# Side-chain replacements in a nanobody designed against cytidine deaminase

The target was cytidine deaminase from Actinomycetota: MNDTELLATARAAAEHAYVPYSNLRVGAALIGASGTIYTGANVENAAYPSTLCAEAVAIGHAVASGERAIESLAVVSLDLTAIFPCGQCRQRMSEFNVERVIMEDPNGDPECHSLEELLPGRFVDWRRGSTST

The starting nanobody, numbered sequentially along its chain, was: QVQLQESGGGLVQPGGSLRLSCAASGFTVDENRMNWVRQAPEKGLEWVSAIRRGSDRTYYKDSVKGRFTVSRDNAKNTLYLQMNSLKPEDAAQYYCAKKENNYSPDFSYRGQGTQVTVSS

Every structure and every effect on binding here was a computational prediction, and none was measured.

## N102Q

We began in the binder's CDR3 with N102Q. The asparagine hydrogen-bonded to the backbone of target G35, and its own backbone paired with that of target I37.

Grafting N102Q onto the starting design left its predicted grip about unchanged, so the start remained the incumbent, our best design so far. Glutamine kept the backbone pairing and traded the G35 bond for packing against I37, while binder F107 reached target S34. The exchange was probably an even one.

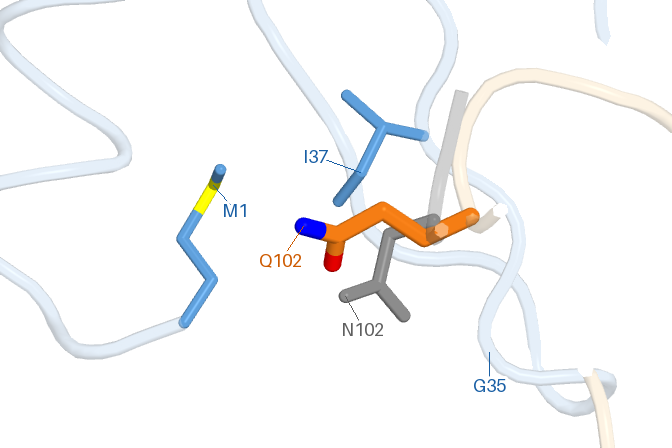
N102Q is shown with target M1, G35 and I37, with the old side chain in gray, the new one in orange and target residues in blue. In every panel, a dashed line is a polar contact in that particular model; only those that persist from model to model count as bonds in the text.

## K99L

In the same loop, K99L replaced a lysine that lay against target S34, G35 and T36 and hydrogen-bonded to T36.

Predicted binding under K99L was impaired, and lysine stayed. Leucine still touched G35 and T36 but made no hydrogen bond. Binder Y103 also lost target T9, although binder N35, P105 and F107 gained contacts. This hydroxyl-rich stretch of the target seemed to need a polar tip as well as a hydrocarbon stem.

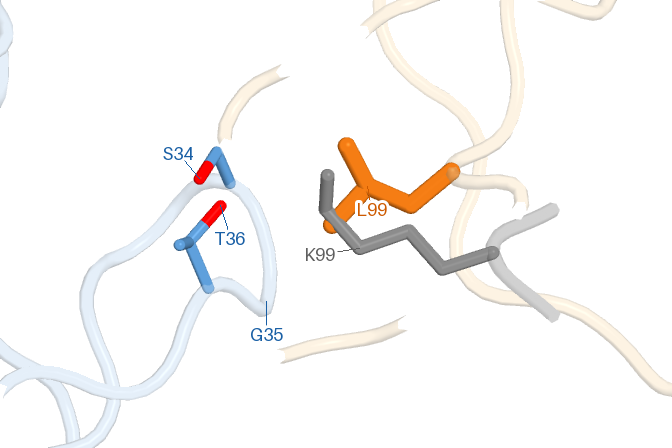
K99L is shown with target S34, G35 and T36.

## A50F

Over in CDR2, A50F put a benzyl side chain in place of a methyl group that only grazed target A33.

A50F left the nanobody a far weaker predicted binder and was dropped. The variant could not be placed reliably on the target, so we had no new contacts to inspect. Most likely there was no room for a ring so close to the target's A33–S34 loop.

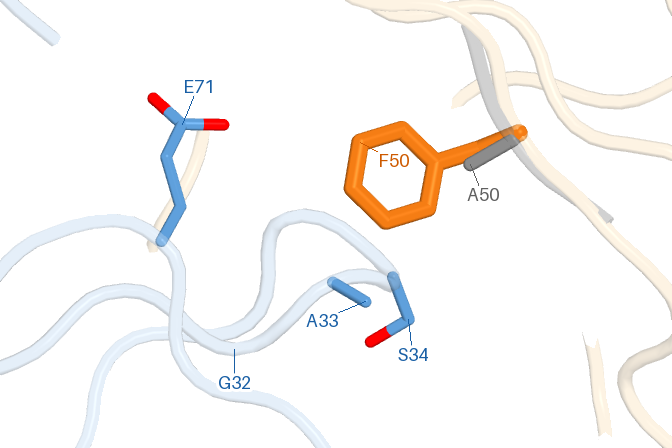
A50F is laid onto the earlier design's pose, with target G32, A33, S34 and E71.

## N102Q+Y103F

Back in CDR3, N102Q+Y103F changed two neighbors together. N102 bonded to the backbone at target G35 and I37, while Y103 rested on target M1, T9 and I37 and hydrogen-bonded to T9.

Seemingly, this variant's computed affinity was higher than the incumbent's, and both replacements were carried forward. Q102 kept the backbone bonds and added packing on I37. F103 kept the ring's packing without the T9 bond, and binder Y59 slipped off target E71. Since N102Q alone had been neutral, the gain probably came from removing the hydroxyl, either by itself or together with the glutamine. A plain ring may have better suited the nonpolar M1 and I37.

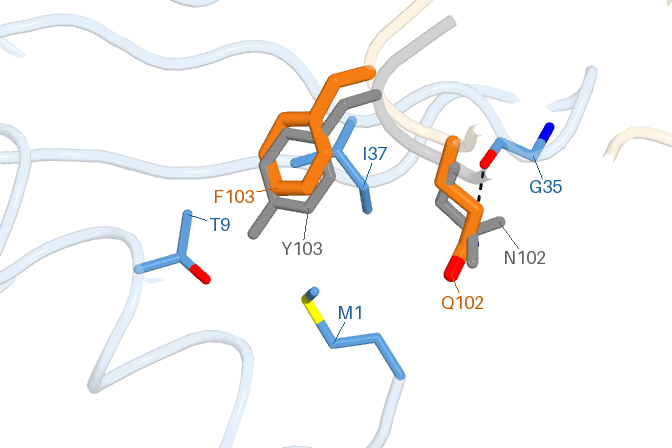
N102Q+Y103F is shown with target M1, T9, G35 and I37.

## N35Q

In CDR1, N35Q added a methylene to an asparagine that lightly brushed target A33 and S34.

The predicted effect on binding was strongly negative, and the incumbent stood. No dependable pose emerged. Because the amide group was the same, length was the likely problem. Notice that a residue making little contact could still have very little space to spare.

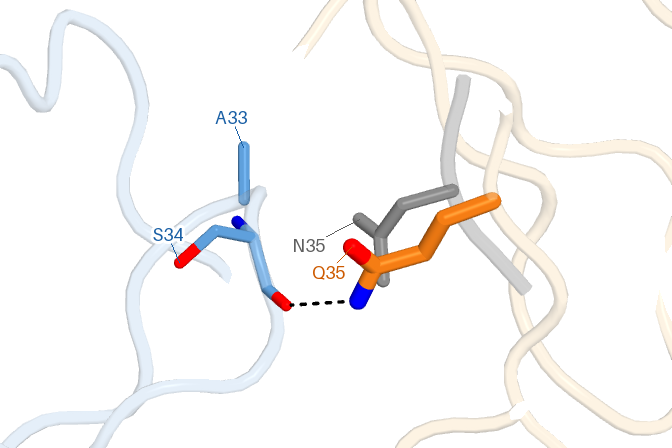
N35Q is shown with target A33 and S34.

## S108T

Next, S108T added a methyl group to a CDR3 serine that had no lasting contact with the target.

S108T was essentially neutral for modelled binding and was not kept. Threonine did not engage the target either, which presumably explained the tolerance. Binder R33 lost its packing on target A33 at no evident cost.

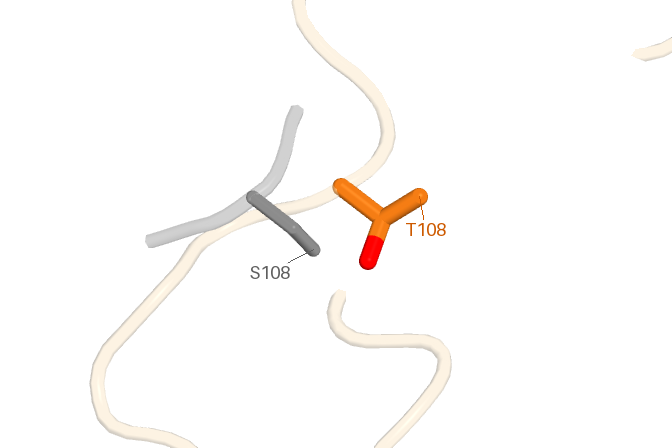
S108T is shown with no target residue close enough to draw.

## R57L

In CDR2, R57L replaced an arginine that leaned on target E99 and formed a salt bridge with it.

Grafting R57L onto the incumbent loosened its predicted grip, so arginine stayed. Leucine found no steady partner, and binder R33 lost its packing against target A33 and S34. A shorter, uncharged side chain apparently had nothing to offer the glutamate.

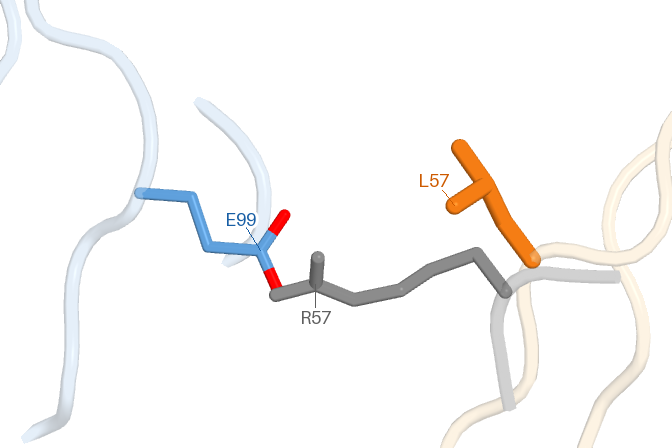
R57L is shown with target E99.

## R33S+Y59N

The variant R33S+Y59N spanned CDR1 and CDR2. Binder R33 lay along target A33, S34 and G35, hydrogen-bonded to the A33 backbone and formed a salt bridge with target E71. Binder Y59 touched target A33 and E99 and hydrogen-bonded to E99.

Computed binding under this pair was impaired, and neither replacement was kept. Serine only skimmed S34 and G35, while N59 packed on target A33 and bonded to its backbone and to E71. Binder N35, A50 and R57 picked up packing, but binder K99 and Q102 lost contacts with target G35. The missing salt bridge was a plausible cause, though this variant could not separate the two replacements.

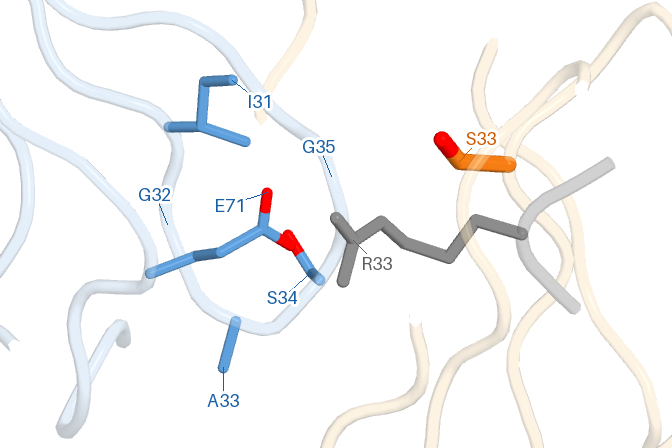
R33S is shown with target I31, G32, A33, S34, G35 and E71.

## R33G

With R33G, the binder's position 33 changed alone. Its arginine had linked the target's A33–G35 stretch to target E71.

R33G left the nanobody a much weaker binder in the prediction and was discarded. There was no trustworthy pose. Glycine could supply none of the arginine's side-chain interactions, and it may also have made CDR1 more flexible.

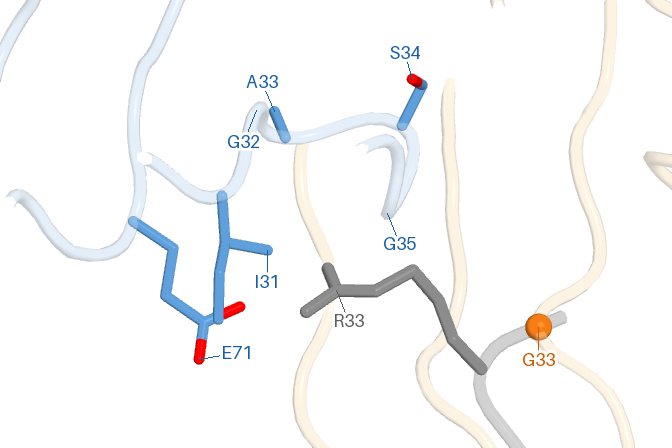
R33G is shown with target I31, G32, A33, S34, G35 and E71.

## S104T

Returning to CDR3, we came to S104T, at a serine in only glancing contact with target T36.

The variant's predicted affinity seemed about the same as the incumbent's, and serine was retained. Threonine made the same marginal contact, suggesting that its extra methyl neither filled a gap nor got in the way.

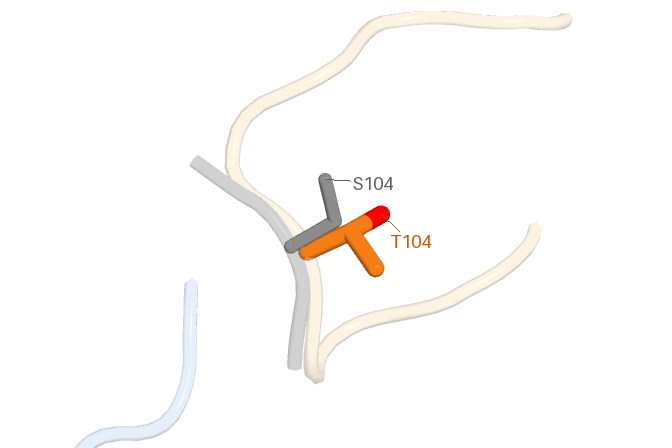
S104T is shown with no target residue close enough to draw.

## Y59Q+K99Q

Y59Q+K99Q placed glutamine in both CDR2 and CDR3. Binder Y59 had packed on target A33 and E99 and bonded to the latter. Binder K99 had run along target S34 to T36 and bonded to T36.

The computed effect on binding was sharply negative, and the incumbent held. The variant had no well-defined position on the target. Glutamine could still form hydrogen bonds, so the loss of a ring, a positive charge or both may have been responsible.

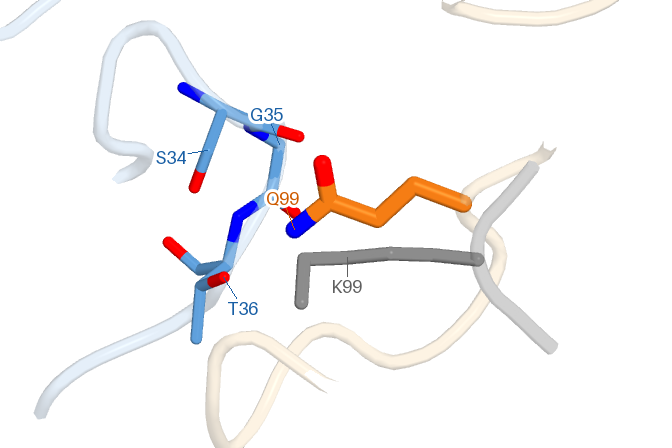
K99Q is laid onto the earlier design's pose, with target S34, G35 and T36.

## R57S

R57S put a small polar residue in place of the binder arginine that packed and paired with target E99.

R57S was unfavorable for predicted binding and was set aside. Serine scarcely reached E99. Binder R33 again lost packing on target A33 and S34, and binder R52 came near the like charge of target R100, although binder Y59 regained target E71. With both leucine and serine falling short, arginine's reach and charge looked like the useful properties.

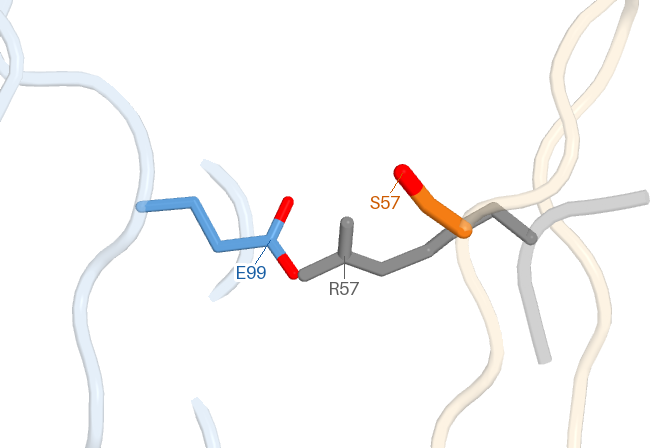
R57S is shown with target E99.

## R33T

R33T introduced a short, branched side chain where the binder's arginine covered target A33 to G35 and paired with target E71.

Grafting R33T onto the incumbent greatly loosened its modelled grip, and arginine remained. No reliable complex was obtained. Threonine's hydroxyl presumably could not stand in for a long, charged side chain able to reach backbone and carboxylate at once.

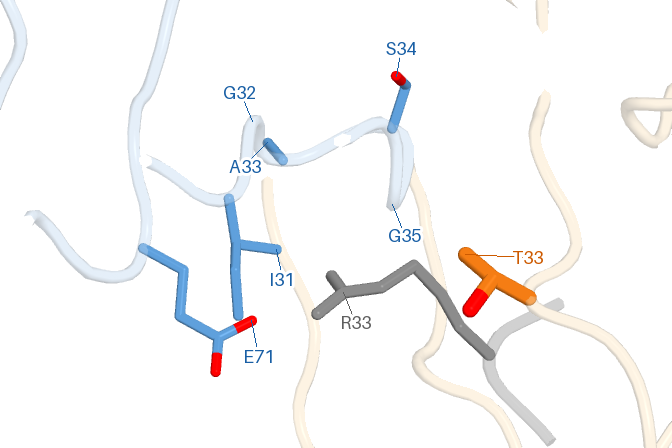
R33T is shown with target I31, G32, A33, S34, G35 and E71.

## R53E

R53E reversed a charge in CDR2, at an arginine that made no persistent contact with the target.

Predicted binding under R53E was improved, and this variant became the incumbent. The glutamate made no steady contact either. Elsewhere, binder N35 and F107 settled against target S34, while binder R33, R57 and K99 each lost some packing. These contacts did not explain the gain. One possibility was that an acid near binder R52 and R57 eased repulsion within the loop.

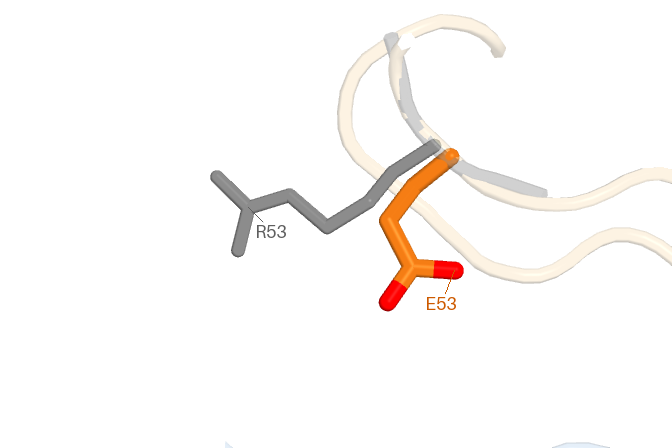
R53E is shown with no target residue close enough to draw.

## S55T

A little further along CDR2, S55T changed a serine that also lacked a steady target partner.

S55T left the nanobody about as good a predicted binder as before and was not adopted. No contacts changed, probably because either side chain stayed clear of the target.

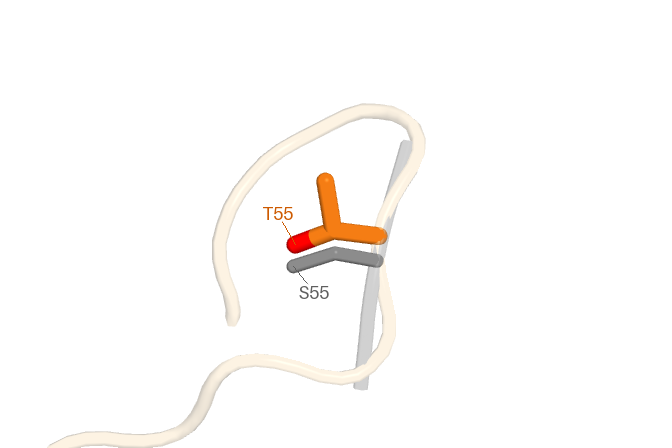
S55T is shown with no target residue close enough to draw.

## Y59I

Y59I exchanged an aromatic side chain for a branched aliphatic one. In the incumbent, the tyrosine lay against target A33, E71 and E99 and hydrogen-bonded to E99.

The variant's computed affinity appeared lower than the incumbent's, and it was not kept. Isoleucine held only A33, and binder Q102 lost its bond to target G35. Binder W47 gained packing on target A69, while binder D62 and K99 bonded to target N97 and S34, respectively. Those additions apparently could not make up for the tyrosine's broader coverage.

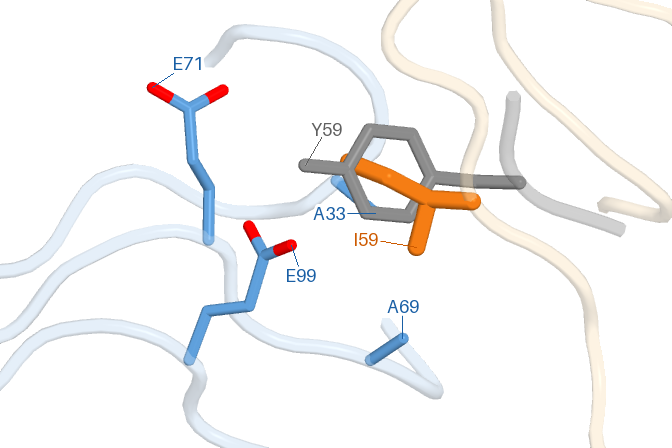
Y59I is shown with target A33, A69, E71 and E99.

## Y59F

Y59F removed just the hydroxyl from that same tyrosine, which touched target A33 and E71 and bonded to target E99.

The effect on predicted binding was positive, and Y59F joined the incumbent. Phenylalanine kept A33 and E71 but let go of E99. Binder W47 gained target R68 and A69, binder D62 bonded to target N97, and binder Q102 lost its bond to target G35. Isoleucine had produced several of the same shifts, so the difference probably lay in the flat ring and its reach toward E71. The hydroxyl seemed dispensable.

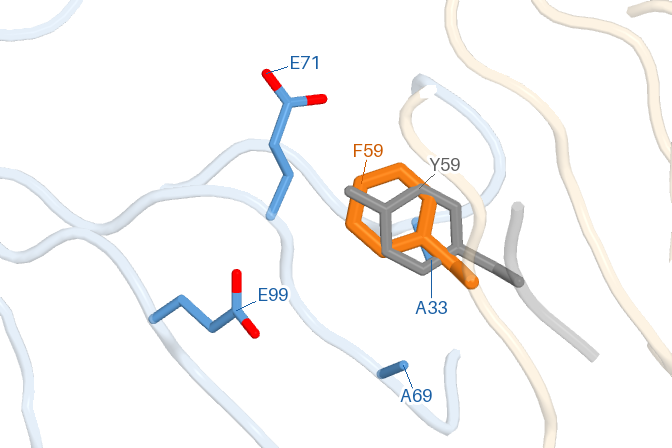
Y59F is shown with target A33, A69, E71 and E99.

## R33Y

R33Y brought an aromatic residue to the binder's position 33. By now the arginine bonded to the backbones of target G32 and A33, packed on target S34 and G35, and paired with target E71.

R33Y was highly unfavorable for predicted binding, and the incumbent stood. Tyrosine preserved the packing but none of the polar interactions. Binder R57 formed a salt bridge with E71 instead, and binder W47 moved from target R68 and A69 to S34. Bulk alone was apparently no substitute for the guanidinium group.

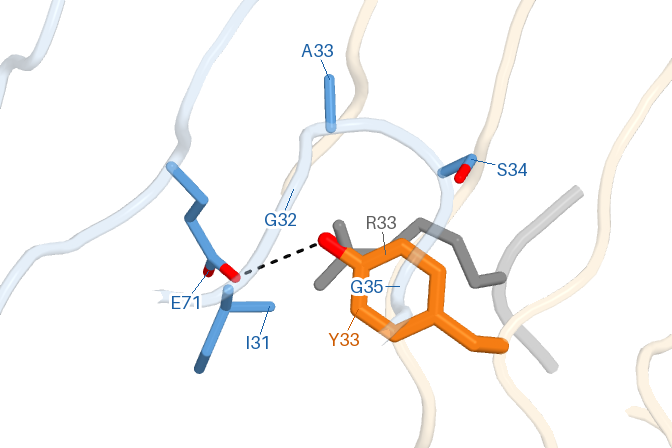
R33Y is shown with target I31, G32, A33, S34, G35 and E71.

## R53E+Y59F+N102Q+Y103F

The best design overall carried R53E+Y59F+N102Q+Y103F: QVQLQESGGGLVQPGGSLRLSCAASGFTVDENRMNWVRQAPEKGLEWVSAIREGSDRTFYKDSVKGRFTVSRDNAKNTLYLQMNSLKPEDAAQYYCAKKENQFSPDFSYRGQGTQVTVSS

It was predicted to bind far better than the start, although confidence in its modelled interface was only moderate.

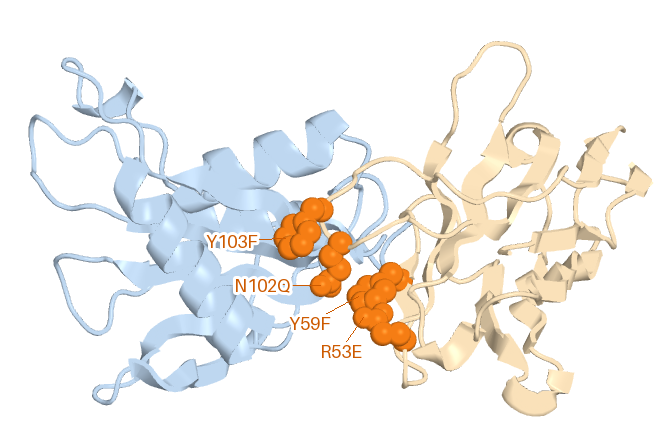
The whole final complex is shown with the target in pale blue, the binder in pale orange and the side chains that differ from the start as orange spheres.

So what did this target want? The predictions favored a binder that surrounded the target's G32–I37 stretch and met the nearby acids with long, positive side chains. Arginine at binder position 33 was the clearest preference, bonding to the target backbone and pairing with target E71, as binder R52 also paired with that acid. Binder R57 met target E99, and binder K99 finally engaged target S34, T36 and E67. Every variant that removed R33, R57 or K99 was predicted to be weaker, whereas position 53, away from direct contact, did better as glutamate.

The predictions also favored phenylalanine at binder position 59, against target A33 and E71. They favored it at 103 too, but only the combination with Q102 was tested, and the final model showed Q102 pairing with target I37 without a steady contact for F103. Serine-to-threonine replacements at binder positions 55, 104 and 108 offered no predicted gain. The changes to avoid were stripping the key positive charges, giving up the ring at 59, and enlarging binder N35 or A50, where the target's A33–S34 loop seemed to leave little room.